# Substitutions in a minibinder against a DUF2591 protein

The target was a DUF2591 domain-containing protein from Nitrosomonadaceae.

Target sequence: MKVSELKDELLDYWVAKASDIAEVHVVDSNCLVNGSRWKPSVDWAQGGPIIEREGINLSHSLEPGSEHCTAYMRSGRHRQKGLTPLIAAMRCYVDFKFGDAVTD

Starting binder: SRYREFLERQARRLRRMLQQLEQVRQSGTPEAERAFQRYMRNALRQWAEWGEQILEEEEEEEEQ

Computed backbone of the complex, before any changes:
């Protein structure tokens, strides 16, 4: 699956894998880390520390009809897009750790 | 106009950002708050740049 297509609980799952979290699984469309909800792609309390720690940069395209965020590492690499800054940033993080595609 | 519509979209974004700021302050760590504040600062800068570009394009179209 392309990282650019990851969303919701599947994106959150791969963010946990990128962080070397061993106890992560998806139950009823929820990603759980050690039994607790894990949603860095929508929750700044969880995604913000990843952005800060990894130095992920964000930019915005605000053109009507094509508004989106782009995230990239300081090198300018691992560029990923998302409708929100957290989605873009979490895709960028997964891309950084695993490249632009992930496998089951 | 395109500029007015742009501003209305940014106003809705700003309201959402204020809600997110409250959530981060209540349940986040200092690191999460710093990351969110950096995001806010960069977003506001880019909003200004995009708004100015739209205004320039509208002025050019009116002159032609």
């Amino acid at each position: 699956m392309k990282v650019s297509e990851l969303k919701d609980e599947l994106l959150d799952y791969w963010v946990a894998k990128a962080s070397d979290i061993a106890e992560v699984h998806v139950v009823d469309s929820n990603c759980l880390v050690n039994g607790s909800r894990w949603k860095p792609s929508v929750d700044w309390a969880q995604g913000g520390p990843i952005i800060e720690r990894e130095g992920i940069n964000l930019s915005h395209s605000l053109e009507p009809g094509s508004e989106h965020c782009t995230a990239y590492m300081r090198s300018g690499r691992h560029r990923q897009k998302g409708l929100t800054p957290l989605i873009a940033a979490m895709r960028c993080y997964v891309d950084f750790k695993f490249g632009d595609a992930v496998t089951d | 106009s395109r500029y007015r519509e742009f501003l209305e979209r940014q106003a809705r974004r700003l309201r959402r950002m204020l809600q997110q700021l409250e959530q981060v302050r209540q349940s986040g760590t200092p690191e999460a708050e710093r990351a969110f504040q950096r995001y806010m600062r960069n977003a506001l800068r880019q909003w200004a740049e995009w708004g100015e570009q739209i205004l320039e394009e509208e002025e050019e179209e009116e002159e032609q």

Every structure and effect described here was computed, and none was confirmed by experiment.

## 1. A32Q and R34A

Set against the starting design, the first incumbent, the A32Q/R34A candidate showed inferior predicted binding. On the binder's second helix, A32 had rested against target A45 and P49, while R34 only grazed target E52. The candidate could not be placed reliably. Glutamine may have crowded a spot suited to alanine, but the substitutions were not tested separately.

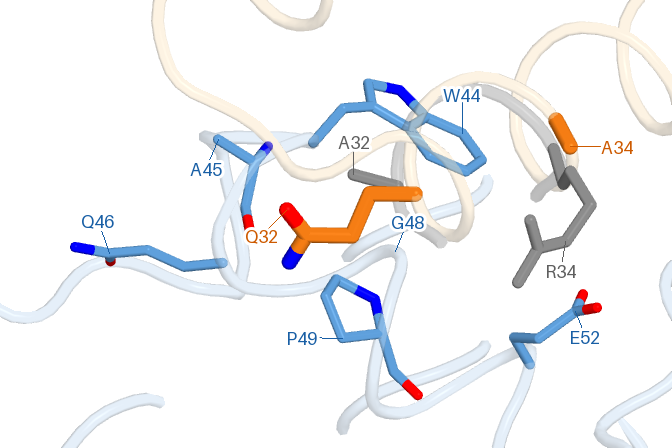
A32Q and R34A laid onto the earlier pose near target W44, A45, P49 and E52, with old side chains gray, new ones orange and target residues blue. Throughout, dashed lines are the polar contacts of just the one model drawn; some don't hold up in repeat predictions, and the text doesn't count them.

## 2. S27A and Y39D

With S27A and Y39D, the modelled complex became far less stable. S27, on the first helix, had only brushed target A45, whereas Y39, on the second, had lain against target W44, H60 and P85. No dependable pose emerged. Trading a broad aromatic ring for a short, charged side chain was a plausible cause, though S27A may have contributed.

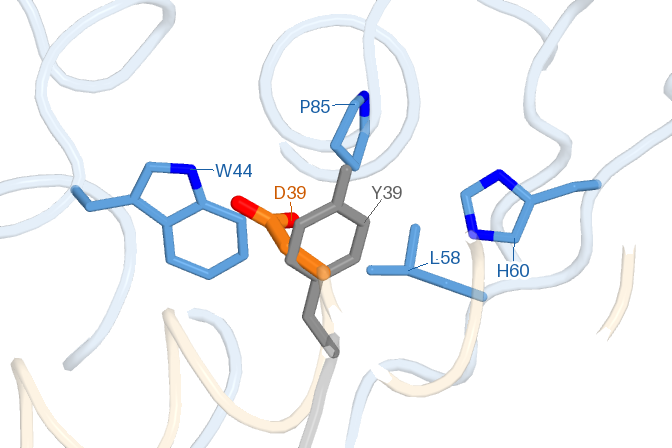
Y39D laid onto the earlier pose beside target W44, L58, H60 and P85.

## 3. T29D and W50E

According to the prediction, the T29D/W50E candidate bound about as well as the incumbent, which stayed in place. Binder loop position 29 remained at the fringe of target P49. On the second helix, W50 had covered target S61, L62 and E63, while glutamate merely skimmed L62 and P64. The large ring therefore seemed dispensable.

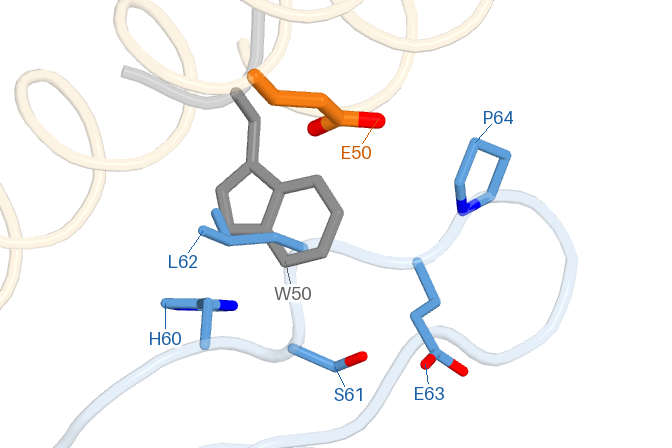
W50E beside target S61, L62, E63 and P64.

## 4. A43S

Due to A43S, the predicted interaction was greatly reinforced, and this candidate became the incumbent. Alanine on the second helix had simply rested against target H60. Serine kept that contact and added a hydrogen bond to the H60 backbone. Binder M17 also reached H60, although the salt bridge from binder R9 to target E67 disappeared. A small hydroxyl probably suited this spot because it could satisfy a backbone polar group with little added bulk.

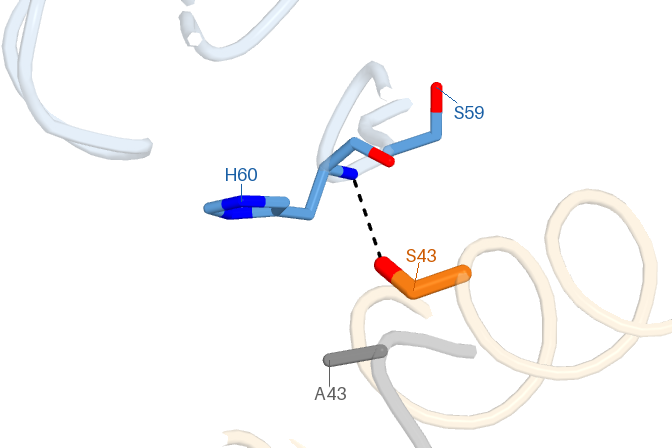
A43S beside target S59 and H60.

## 5. F36Y and W50L

Compared with the incumbent, the F36Y/W50L candidate had superior predicted binding, and both substitutions were carried forward. Tyrosine packed against target W44 as phenylalanine had. Leucine kept the tryptophan's contact with target L62 but gave up P64. A compact hydrophobic side chain may have fitted this target loop more easily, but the contacts did not explain the gain or assign it to either substitution.

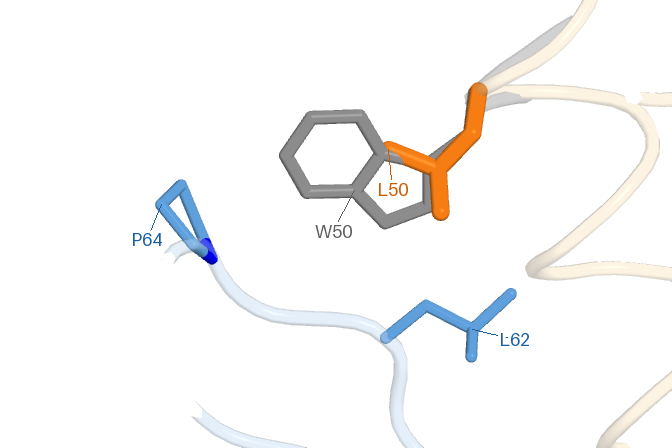
W50L beside target L62 and P64.

## 6. M17A and A32G

Once the binder acquired M17A and A32G, the complex was expected to be far less stable. M17, on the first helix, had reached target H60, and alanine made no lasting contact. A32, by then seated against target W44, became a glycine that only grazed W44 and G48. Both substitutions removed nonpolar surface, and glycine tends to loosen helices, so either could have been costly.

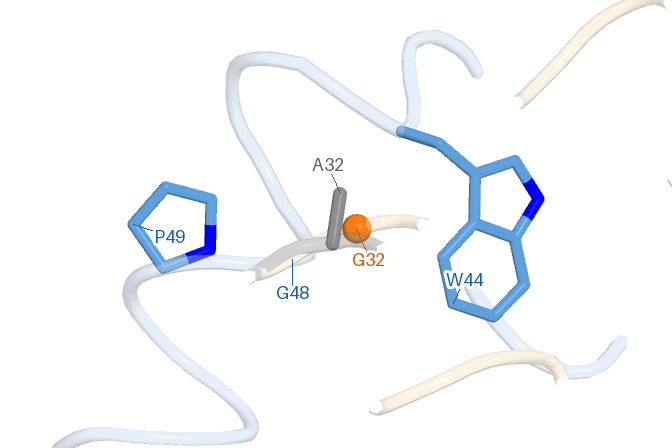
A32G beside target W44, G48 and P49.

## 7. R34K and Y36W

The prediction had the R34K/Y36W candidate binding far worse than the incumbent. R34 had formed a salt bridge with target E52, which lysine reduced to simple contact. Tryptophan still met target W44, but binder M17 and S43 no longer packed against target H60. The larger ring may have nudged the helix, or the lost charge pair may have mattered.

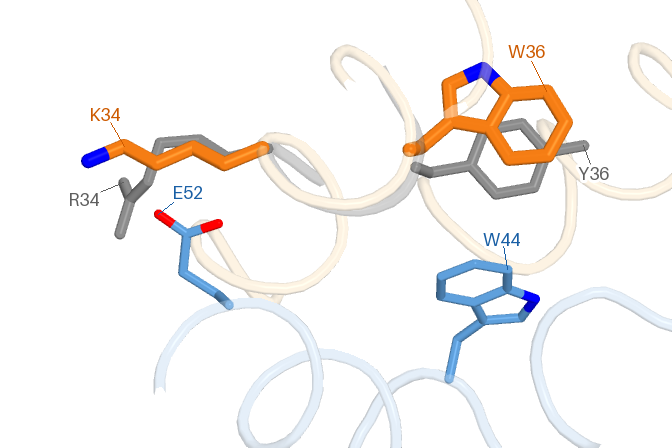
R34K and Y36W beside target E52 and W44.

## 8. R13K and Q46E

With R13K and Q46E, the computed interaction was strengthened, giving a new incumbent. On the first helix, lysine retained arginine's contact with target H60 but lost its salt bridge to E67. On the second, glutamine had hovered near target residues 59 to 62, whereas glutamate made a hydrogen bond to S59. Binder R9 also settled against target L62 and bonded to its backbone. A carboxylate is a good partner for a serine hydroxyl, though neither substitution could be credited alone.

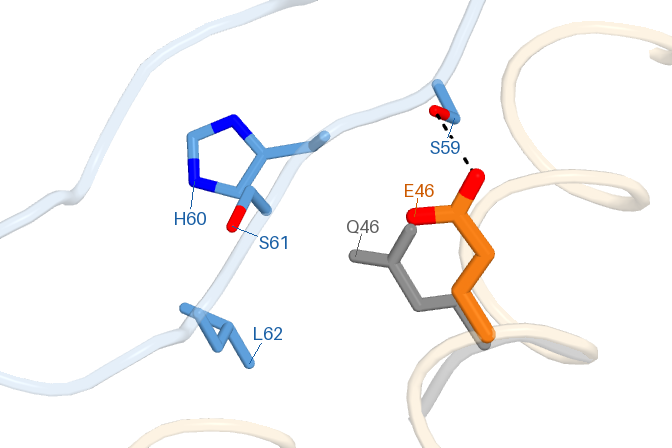
Q46E beside target S59, H60, S61 and L62.

## 9. R38K and Y39S

Set against the incumbent, the R38K/Y39S candidate was far inferior in predicted binding. Lysine lost the salt bridge that R38 had made with target E52. Y39 had spanned target L58, S59, H60, C69 and P85. Serine kept only L58 from that patch, hydrogen-bonding to its backbone and to target N57, and the binder shifted. New polar bonds apparently could not make up for the lost ring and charge pair.

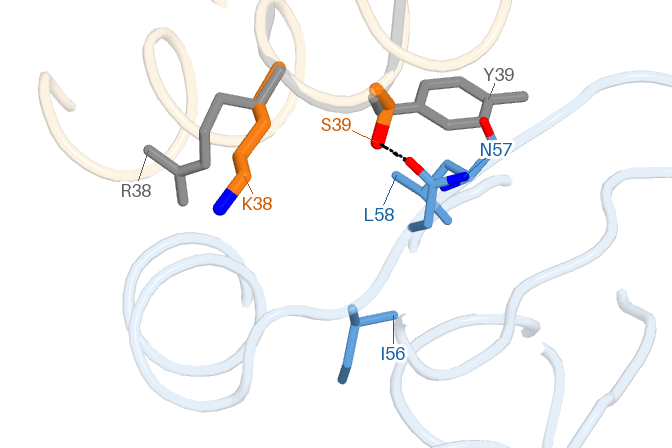
Y39S and R38K near target I56, N57 and L58, with the old binder laid onto the new pose.

## 10. R34A and Y39F

Given R34A and Y39F, the complex was predicted to be much less stable. Phenylalanine covered the same target patch as tyrosine, while alanine touched target E52 without a salt bridge. Binder F6 and R9 also let go of target L62. The missing charge was a plausible cause, but a role for the tyrosine hydroxyl could not be excluded.

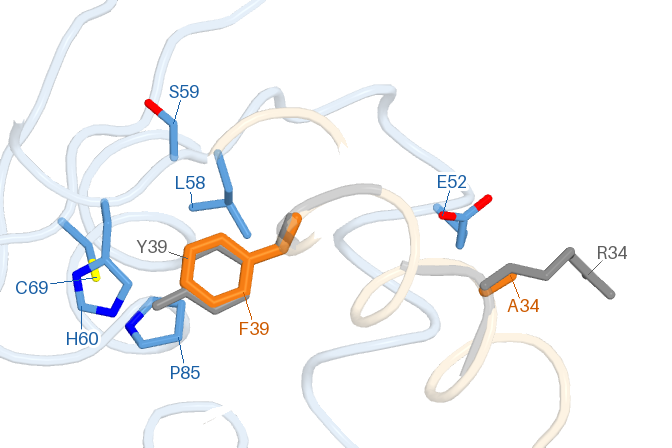
Y39F and R34A beside target E52, L58, H60, C69 and P85.

## 11. T29V

According to the prediction, the T29V candidate bound much like the incumbent, and it was not adopted. Valine, similar in shape to threonine, sat against the same target residues, A45 and P49, so the hydroxyl seemed unnecessary. The salt bridge from binder R38 to target E52 vanished without evident cost.

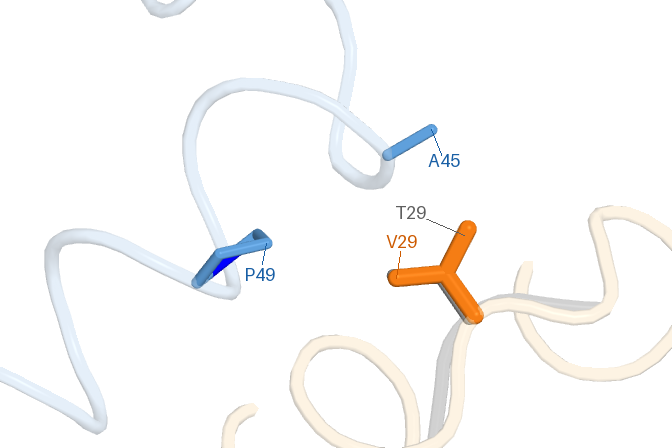
T29V beside target A45 and P49.

## 12. F6Y

F6Y left the modelled interaction essentially undisturbed, and the incumbent stood. Either ring, near the start of the first helix, leaned on target L62. The added hydroxyl found no target partner, which probably explained the lack of effect.

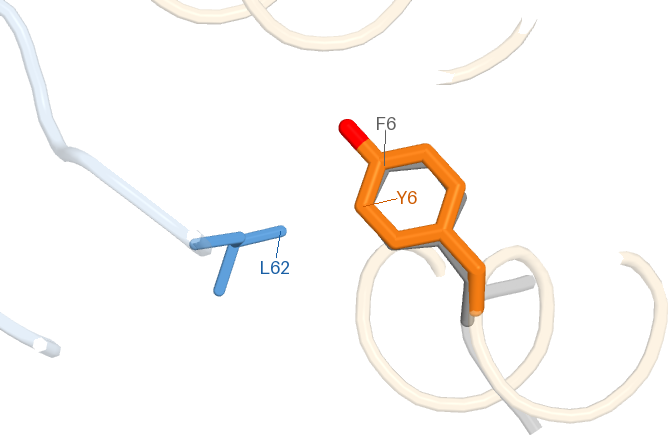
F6Y beside target L62.

## 13. N42L and E46D

Measured against the incumbent by prediction, the N42L/E46D candidate bound far more weakly. N42, on the second helix, had hydrogen-bonded to the backbone of target L58. Leucine lay along target L58, S59 and H60 but could not make that bond. The shorter aspartate bonded to target H60 instead of S59, and binder F6 and R9 left target L62. This strand appeared to need well-placed polar partners more than added hydrophobic surface.

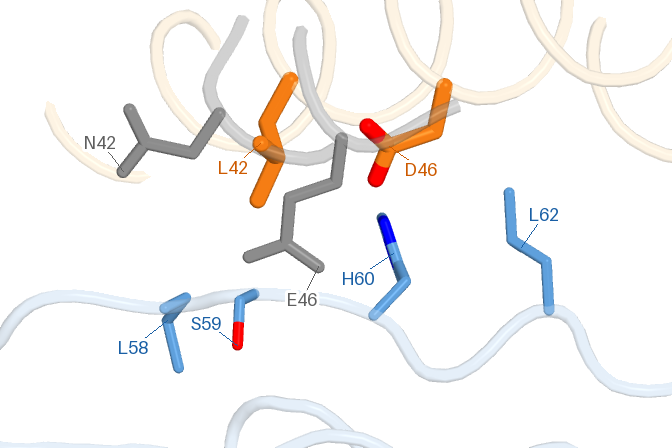
N42L and E46D beside target L58, S59, H60 and L62.

## 14. Y36F and S43A

When the binder took on Y36F and S43A, the computed complex was far less stable. Phenylalanine still packed against target W44. Alanine, however, lost the hydrogen bond to the target H60 backbone and scarcely reached that residue, and binder K13 lost H60 too. Since A43S alone had helped so much, its reversal was the likelier cause.

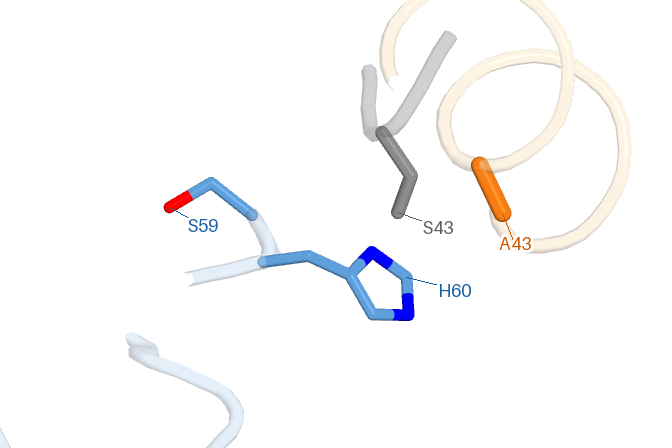
S43A beside target S59 and H60.

## 15. S27D

The S27D candidate was predicted to bind far worse than the incumbent. Serine had made only a glancing contact with target A45, yet with aspartate no reliable pose was found. That faint contact did not explain the loss. A negative charge near the first helix's C-terminal end may have disturbed the helix or the following turn.

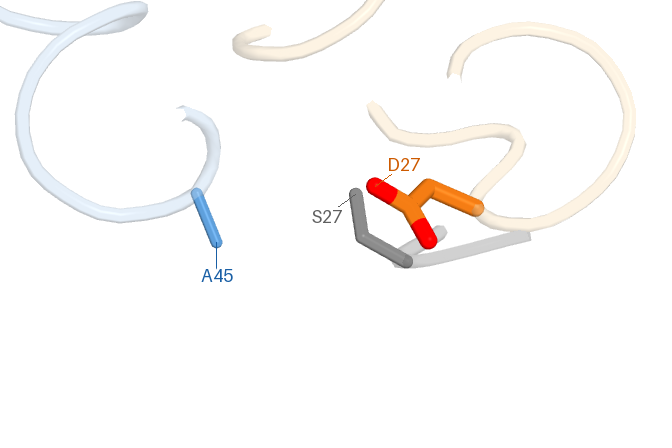
S27D laid onto the earlier pose near target A45.

## 16. V24Q and A35V

Due to V24Q and A35V, the predicted interaction was severely undermined. V24, on the first helix, had packed against target W44, and A35, on the second, against target I51. The candidate could not be positioned with confidence. Glutamine put a polar group at a hydrophobic contact, and branched valine may have crowded the alanine's space, but their effects could not be separated.

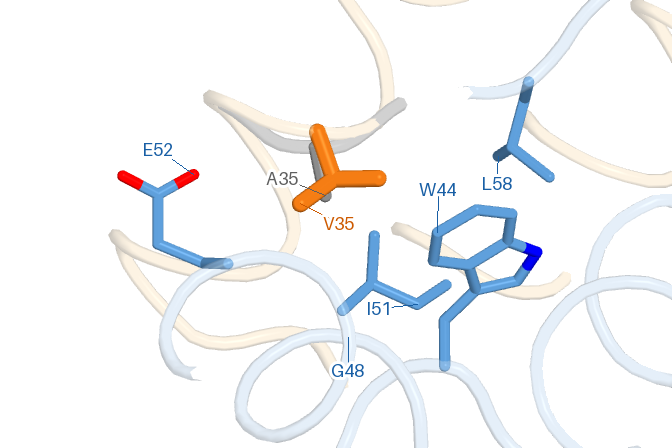
A35V beside target W44, G48, I51 and E52.

## 17. Y36F

Set against the incumbent, the Y36F candidate was about equal in predicted binding, so tyrosine stayed. Both rings packed against target W44, and the hydroxyl seemed to add little. This pointed more firmly to S43A as the cause of candidate 14's loss, and hinted that W50L had supplied candidate 5's gain.

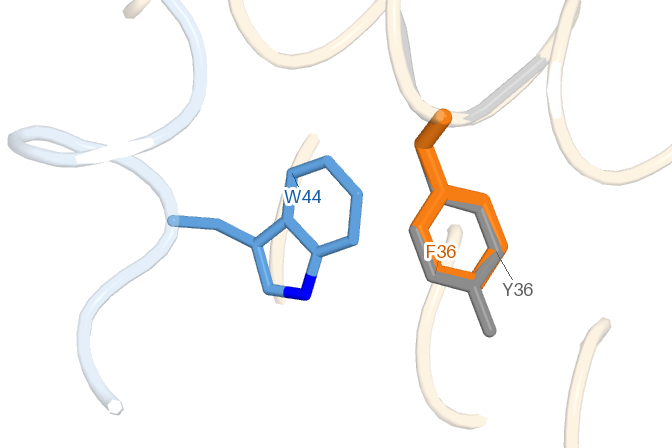
Y36F beside target W44.

## What the predictions favored

The best design was candidate 8, which carried R13K, F36Y, A43S, Q46E and W50L. It had a confidently modelled interface and far better predicted binding than the starting design.

Final binder: SRYREFLERQARKLRRMLQQLEQVRQSGTPEAERAYQRYMRNSLREWAELGEQILEEEEEEEEQ

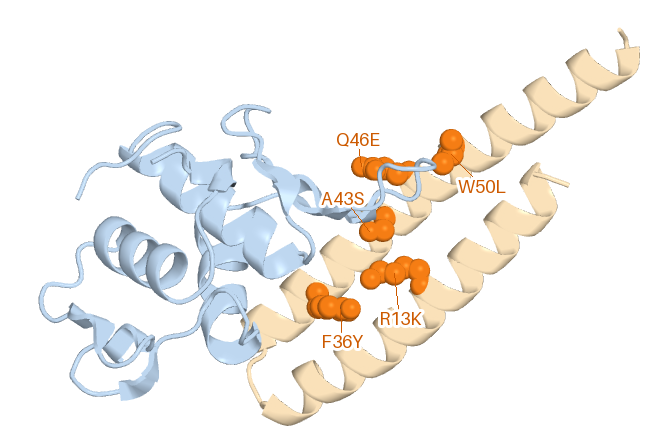
The whole final complex, with the target pale blue, the binder pale orange and side chains that differ from the start as orange spheres.

The predictions favored polar partners along the target strand from L58 to H60. The clearest case was binder S43, bonded to the H60 backbone. Binder N42 and E46 bonded to the L58 backbone and S59, though their support came from paired substitutions. Around these bonds, binder Y39 covered target L58, H60, C69 and P85, M17 met H60, and W47 both packed against H60 and bonded to its backbone.

Target W44 and I51 were best served by nonpolar binder side chains: valine at 24, alanine at 32 and 35, and phenylalanine or tyrosine at 36. Binder R34 paired with target E52, and every candidate that replaced it fared worse, though always alongside another substitution. Binder positions 6, 29 and 50 were more tolerant.

The predictions argued against aspartate at binder position 27 and alanine at 43. With less certainty, they also disfavored small polar residues at 39, tryptophan at 36, and either enlarging the alanines at 32 and 35 or trimming A32 to glycine.